Biochemist: A phenylalanine is the only aromatic residue at this site on the DUF4469 domain-containing protein from Tannerella forsythia.

The target sequence: MGVAETGLTIGQVEDMKSRTVNDRLTPGFNLRVTGTKLRVVGDKPGVGIFFRETATNTATKVDEGDIVINNPSELMIIIPALPAGTYQLEVTTQFSVGNRLLKEARTAVFERPLTVK

The starting nanobody, numbered sequentially rather than by an antibody scheme: QVQLVESGGALVQPGGSLRLSCAASGFISNAFWMRWYRQAPGKEREWVAGIHTRTGLKSYEDSVEGRFTISRDDARNTVYLQMNSLKPEDTAVYYCAARIRLGRNGHPEYWGQGTQVTVSS

Predicted starting complex, target first:
């Protein structure tokens, strides 16, 4: 059986402090993320929202208490205390539209680099 | 309850320096960011600088980076803003704020009453 193409996607990120789209991260302020099937749920290791610094490959996890909105089409998070650098946003989740969690978590990586100055 | 009291505002000449202080008291243990904002007459309040209370990471608005420095004295629960190379456009009421985790659907900021900085030739 083929899987319907309604997978996890990150469509757009907006830094609510600077009002920039797909560009900047201002630590300690809100980031709005829109897409599909974004709701972060599940008990597998690695479930969460991460910022991976491109130069070091170091990932910083968003604390669960800093996920302000957690819906399938929209996340609102508080951006962690990230040092200056370039980052990719990663969302890993076991969310599905049914009543069961996915057996395996899946990950979306936002393709646009995001900058902390 | 969280109380924030700013001090150190003054009249200075362009190119001068000034250090603002923000004394925090009350239930401040849930503060995870301490910040400075400013509001010039007729303008919206704008963020200036922030410091993360656990890691000490500092962040600045573009227009003040390189001229202003935020710092924190944990022993005194005090946050400072060192302002160098002051310009007339830095004239504003400066507010200290603390962002607090309350464990609900929000992370509100609490504000002080402000201190006036005037940069005038």
């Amino acid at each position: 059986m083929g899987v319907a193409e309604t997978g996890l996607t990150i469509g757009q990120v907006e830094d609510m402090k600077s009002r920039t789209v797909n560009d900047r991260l201002t630590p300690g302020f809100n980031l709005r993320v829109t897409g599909t099937k974004l709701r972060v749920v599940g008990d597998k290791p690695g479930v969460g929202i991460f910022f991976r610094e491109t130069a070091t490959n170091t990932a910083t996890k968003v604390d669960e208490g800093d996920i302000v909105i957690n819906n399938p089409s929209e996340l609102m998070i508080i951006i962690p205390a990230l040092p200056a650098g370039t980052y990719q946003l990663e969302v890993t989740t076991q969310f599905s539209v049914g009543n069961r969690l996915l057996k395996e978590a899946r990950t979306a990586v936002f393709e646009r680099p995001l900058t902390v100055k | 309850q969280v109380q924030l009291v700013e001090s150190g505002g003054a009249l200075v000449q362009p190119g001068g320096s000034l250090r603002l202080s923000c004394a925090a008291s009350g239930f401040i243990s849930n503060a995870f960011w301490m910040r400075w904002y400013r509001q010039a007459p007729g303008k919206e309040r704008e963020w200036v600088a922030g410091i993360h209370t656990r890691t000490g990471l500092k962040s600045y608005e573009d227009s003040v980076e390189g001229r202003f420095t935020i710092s924190r004295d944990d022993a005194r629960n005090t946050v400072y803003l060192q302002m160098n190379s002051l310009k007339p456009e830095d004239t504003a009421v400066y507010y200290c704020a603390a962002r607090i985790r309350l464990g609900r659907n929000g992370h509100p900021e609490y504000w002080g009453q402000g201190t006036q900085v005037t940069v005038s030739s």

How do they meet?

Structural biologist: That residue, target Phe29, lies against binder Arg35 and Trp47, while CDR3 reaches target Asp66 and Ile78. All structures and outcomes here are computed, from comparisons of predicted interfaces, rather than measured.

Biochemist: What does p.Phe32Thr + p.Asn105Gly do?

Structural biologist: In CDR1, Phe32 rests on target Ile78; in CDR3, Asn105 has no steady partner. The mutant ranks better and becomes the running best. Neither new residue holds a contact, and hydrogen bonds to target Asn30 and Asp66 disappear, so the contacts don't explain the gain.

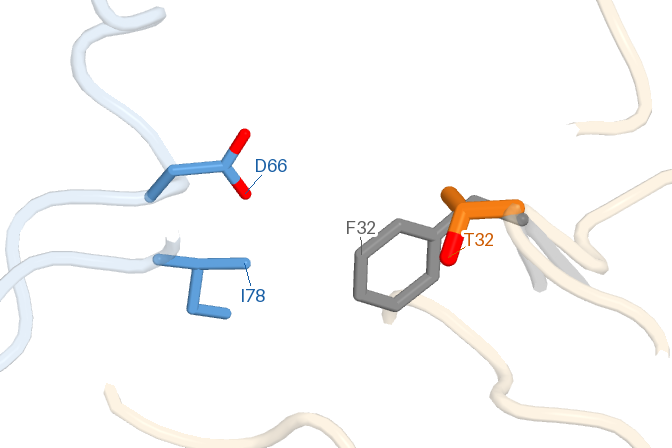
Replacement p.Phe32Thr, old side chain gray and new orange, near target Asp66 and Ile78 in blue. In every panel, a dashed line is a polar contact in that particular model; a bond that most other predictions lack is treated as absent in the text.

Biochemist: And p.Arg35Trp + p.His52Met?

Structural biologist: Arg35 in CDR1 hydrogen-bonds to the target's Gly28 backbone beside Phe29, and His52 in CDR2 touches target Ala81. This ranks far worse, with no reliable binding mode. Rigid tryptophan may not reproduce arginine's reach, though either replacement could be responsible.

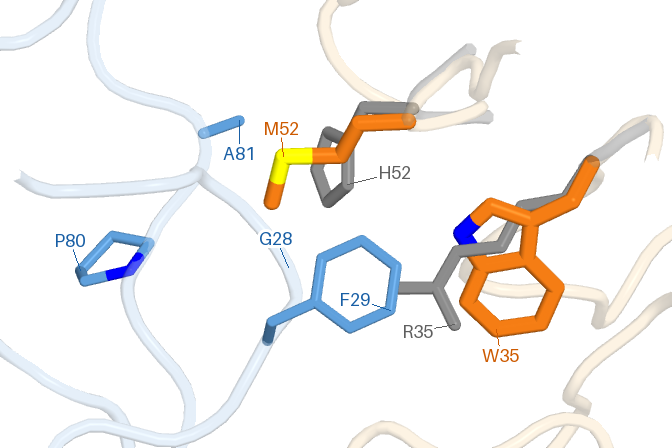
Replacements p.Arg35Trp + p.His52Met, overlaid on the earlier pose, near target Gly28, Phe29 and Ala81.

Biochemist: What about p.Arg35Leu + p.Ser59Ala?

Structural biologist: The same arginine changes, along with CDR2's Ser59, which grazes target Pro27. The pair is computed to be strongly unfavorable, and its placement is uncertain. Leucine's side chain cannot donate a hydrogen bond, which may contribute.

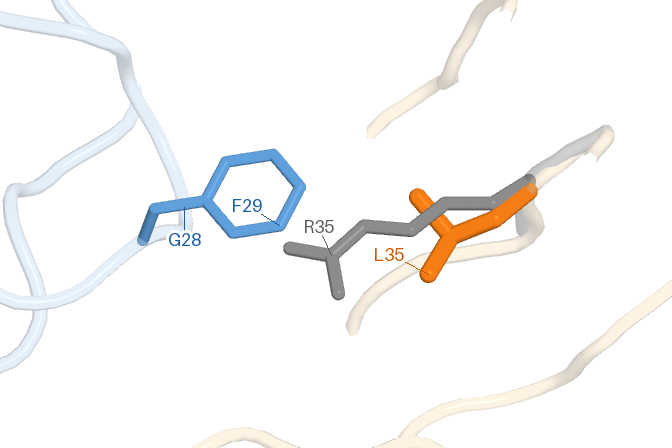
Replacement p.Arg35Leu, overlaid on the earlier pose, near target Gly28 and Phe29.

Biochemist: In CDR3, p.Arg101Gly + p.His107Gln?

Structural biologist: Arg101 forms salt bridges with target Asp63 and Asp66. His107 bonds to the target's Gly65 backbone and lies against Asp66 and Ile78. The mutant badly underperforms in silico and finds no convincing pose. Removing a positive charge beside this acidic patch is a plausible cause.

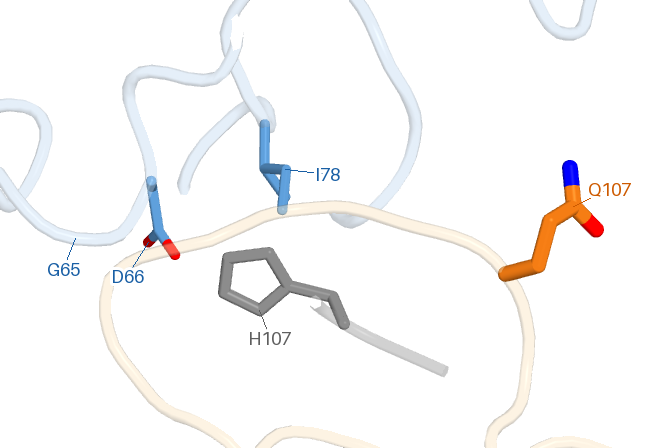
Replacement p.His107Gln, overlaid on the earlier pose, near target Gly65, Asp66 and Ile78.

Biochemist: How does p.Leu57Ile + p.Pro108Glu fare?

Structural biologist: CDR2's Leu57 covers the target's Ala81, Leu82 and Pro83; CDR3's Pro108 has no stable contact. This outperforms the running best in silico and takes its place. Ile57 covers the same residues, Glu108 gains no partner, and binder Arg99 and His107 lose their bonds to the target backbone. Isoleucine may fit that nonpolar loop better, but its effect isn't isolated.

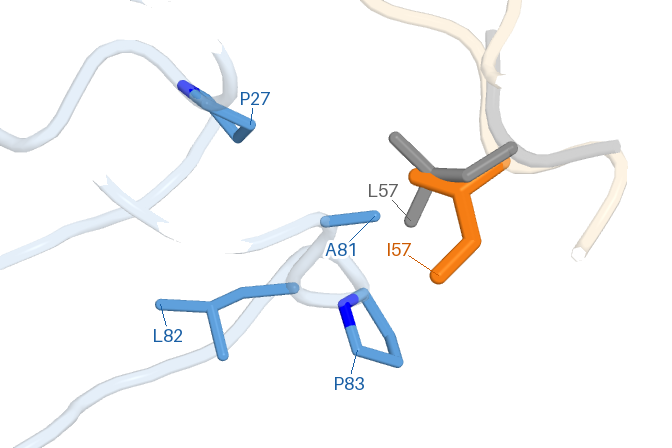
Replacement p.Leu57Ile near target Ala81, Leu82 and Pro83.

Biochemist: And p.Ile57Asp + p.Arg99Glu + p.Arg101Ser + p.Gly105Lys?

Structural biologist: Ile57 sits on that loop and Arg101 pairs with the target aspartates. In CDR3, Arg99 brushes target Gly28 and Ile78, and Gly105 brushes Gly65. The mutant ranks far worse. It docks differently, with Asp57 on target Pro45 and Gly46, Glu99 pairing with target Arg106, and Ser101 on target Val109. The altered charges probably suit the original nonpolar and acidic patches poorly.

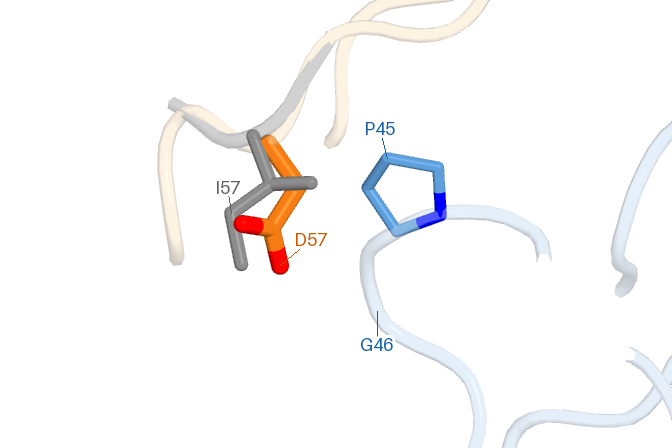
Replacement p.Ile57Asp near target Pro45 and Gly46, with the old binder overlaid on the new pose.

Biochemist: What of p.Asn30Ser + p.Ile100Val?

Structural biologist: Neither CDR1's Asn30 nor CDR3's Ile100 steadily engages the target. The pair is predicted to be harmless but no improvement, so it isn't kept. The new residues also lack partners, which may explain the tie, although binder His107 slips off target Ile78.

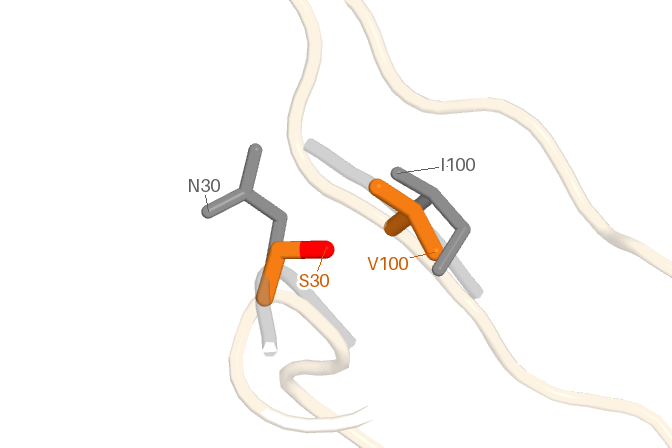
Replacements p.Asn30Ser + p.Ile100Val, with no target residue close enough to draw.

Biochemist: And p.His52Arg + p.Arg104Gly?

Structural biologist: His52 meets target Ala81, while CDR3's Arg104 skims target Glu64 and Gly65. By the model, this mutant is much less likely to bind, and no clear pose emerges. Arginine may crowd the alanine, while glycine removes a positive charge near the acidic helix.

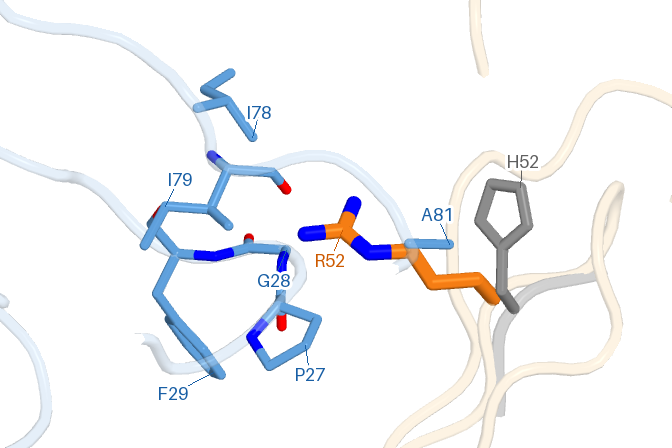
Replacement p.His52Arg, overlaid on the earlier pose, near target Gly28, Ile78 and Ala81.

Biochemist: What happens with p.Ala31Ile + p.Thr55Asp + p.Arg99Lys + p.Ile100Val?

Structural biologist: Binder Ala31 and Ile100 lack steady partners, Thr55 grazes target Ala81, and Arg99 grazes target Gly28 and Ile78. The set is predicted to be very harmful, with no dependable pose. Such light contacts don't explain it, though p.Ile100Val, tolerated earlier, seems the weakest suspect.

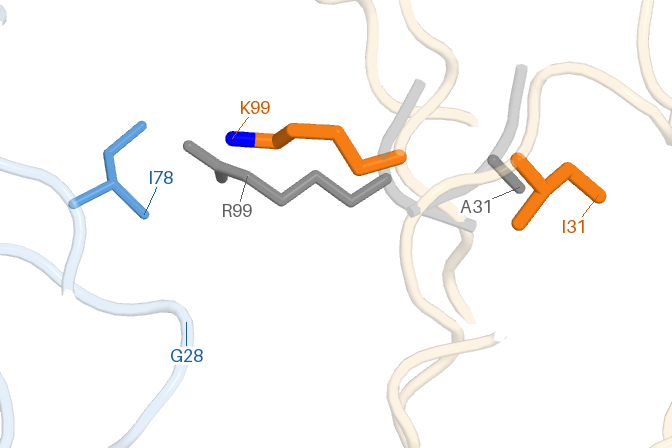
Replacements p.Ala31Ile + p.Arg99Lys, overlaid on the earlier pose, with target Gly28 and Ile78.

Biochemist: How about p.His52Met + p.Arg99Gln?

Structural biologist: His52 leans on target Ala81, and Arg99 has those same light contacts. The mutant ranks far worse and cannot be placed confidently. Every mutant lacking His52 has fared poorly, suggesting its compact ring matters, though it never changes alone.

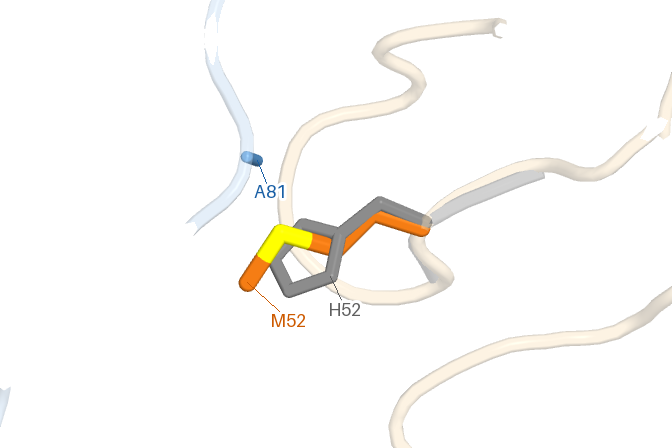
Replacement p.His52Met near target Ala81.

Biochemist: And p.Ile57Ala + p.Leu102Ile?

Structural biologist: Ile57 spans target Ala81 to Pro83; CDR3's Leu102 has no lasting contact. This is computed to be highly unfavorable, leaving the docking unresolved. Alanine is probably too short to cover the loop.

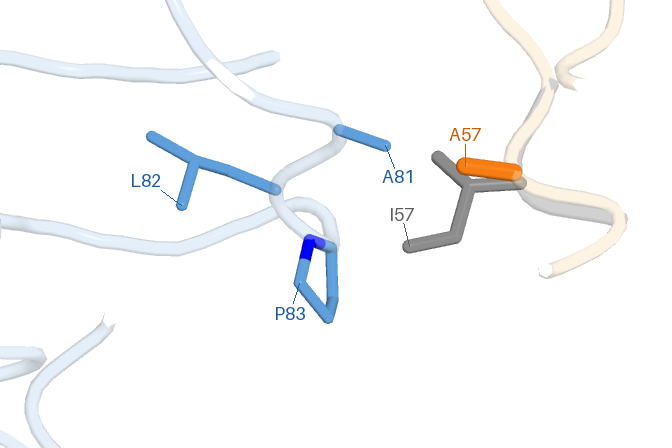
Replacement p.Ile57Ala, overlaid on the earlier pose, near target Ala81, Leu82 and Pro83.

Biochemist: What about p.Ile57Pro + p.Arg99Leu?

Structural biologist: Ile57 covers that loop, while Arg99 just reaches target Gly28 and Ile78. The mutant underperforms severely in silico, with no trustworthy pose. Proline is nonpolar but may distort the CDR2 backbone.

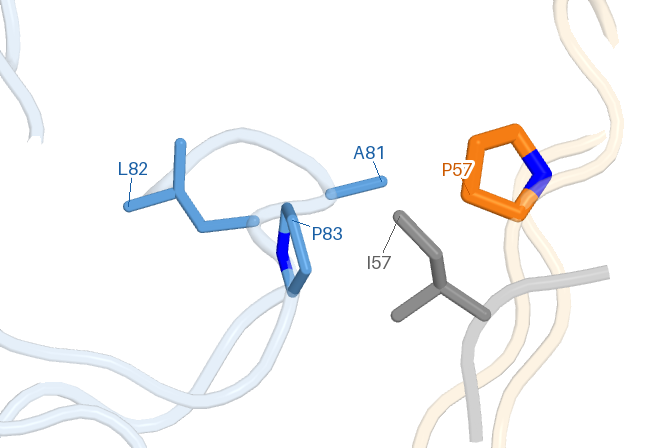
Replacement p.Ile57Pro near target Ala81, Leu82 and Pro83.

Biochemist: And p.Ile57Ser + p.His107Phe?

Structural biologist: Besides Ile57 on the loop, this changes His107, which now hydrogen-bonds to target Asp66 and touches Ile78. Binding is far less likely, by the model, and the pose is unsettled. Serine offers little nonpolar surface and phenylalanine cannot make that bond, so both may cost something.

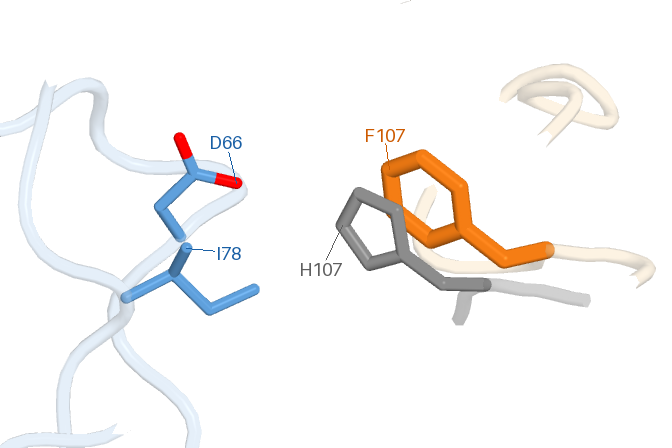
Replacement p.His107Phe, overlaid on the earlier pose, near target Asp66 and Ile78.

Biochemist: How does p.Arg35Met + p.Arg101Tyr do?

Structural biologist: Arg35 engages target Gly28 and Phe29, and Arg101 target Asp63 and Asp66. The mutant ranks worse. Met35 keeps the Phe29 contact without the hydrogen bond, and Tyr101 lies on target Gly65 without salt bridges. Those polar losses probably outweigh binder Arg99 regaining its bond to Gly28.

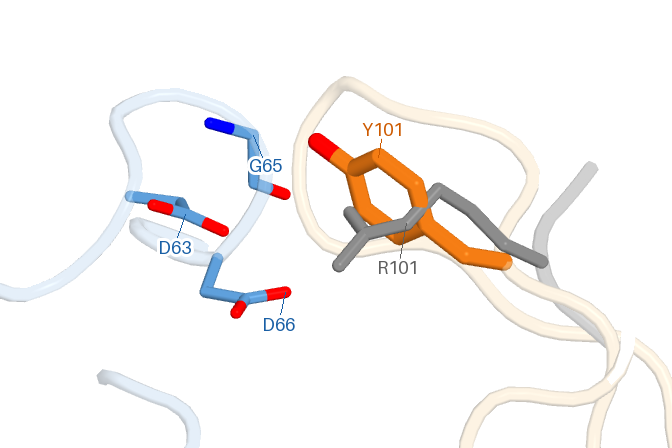
Replacement p.Arg101Tyr near target Asp63, Gly65 and Asp66.

Biochemist: And p.Arg35Lys + p.Ile57Tyr?

Structural biologist: The old residues meet target Gly28 and Phe29, and Ala81 to Pro83, respectively. The pair is predicted to be very harmful, with no reliable docking. Charge alone may not substitute for arginine, or tyrosine may be too bulky for the loop.

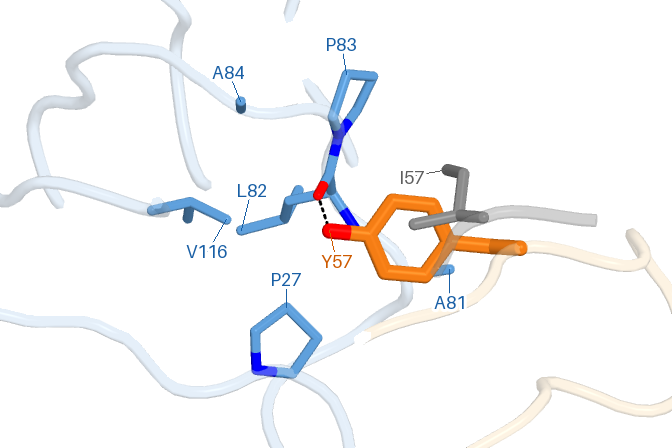
Replacement p.Ile57Tyr near target Pro27, Ala81, Leu82 and Pro83.

Biochemist: What about p.Arg54Lys + p.Thr55Glu + p.Arg99Leu + p.Gly106Leu?

Structural biologist: CDR2's Arg54 and CDR3's Gly106 lack steady partners; Thr55 brushes target Ala81, and Arg99 target Gly28 and Ile78. The mutant ranks better and becomes the running best. Glu55 now rests against Ala81, Leu99 still makes only glancing contact, and Lys54 and Leu106 hold none. Arg101 gains target Gly65 but loses its Asp66 salt bridge, and Ile57 leaves target Leu82. Glutamate's longer chain may improve packing, but no single replacement can be credited. Leu99's presence here does point to proline as the problem in its earlier pairing.

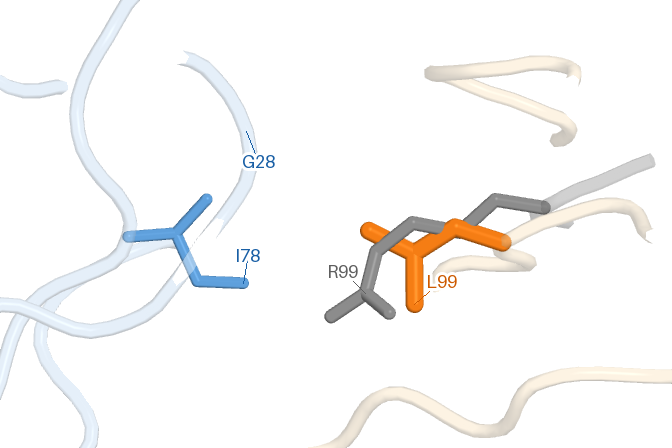
Replacement p.Arg99Leu near target Gly28 and Ile78.

Biochemist: Which design is best overall?

Structural biologist: That one, which ranks far better than the start. It carries p.Phe32Thr + p.Arg54Lys + p.Thr55Glu + p.Leu57Ile + p.Arg99Leu + p.Asn105Gly + p.Gly106Leu + p.Pro108Glu.

Its sequence: QVQLVESGGALVQPGGSLRLSCAASGFISNATWMRWYRQAPGKEREWVAGIHTKEGIKSYEDSVEGRFTISRDDARNTVYLQMNSLKPEDTAVYYCAALIRLGRGLHEEYWGQGTQVTVSS

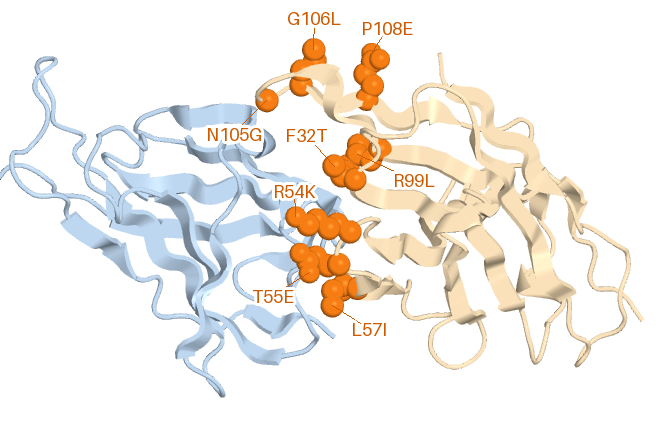
The final complex, target pale blue and binder pale orange, with side chains that differ from the start as orange spheres.

Biochemist: So what does this target want from a binder?

Structural biologist: The predictions favor arginine at binder position 35, bonding to target Gly28 and lying on Phe29, with aromatic binder Trp33 and Trp47 alongside and Asp62 pairing with target Arg24. Around target Ala81 and Pro83, they favor His52, Glu55 and a medium-sized, branched nonpolar residue at 57. At the acidic patch, the best design pairs Arg101 with target Asp63 and Arg104 with Glu64, while His107 hydrogen-bonds to Asp66 and the Gly105 backbone to Gly65.

They disfavor replacing binder Arg35, His52, Arg101 or His107, and putting a small, charged, aromatic or proline residue at 57. Because the replacements all come in combination, each of these preferences remains an inference.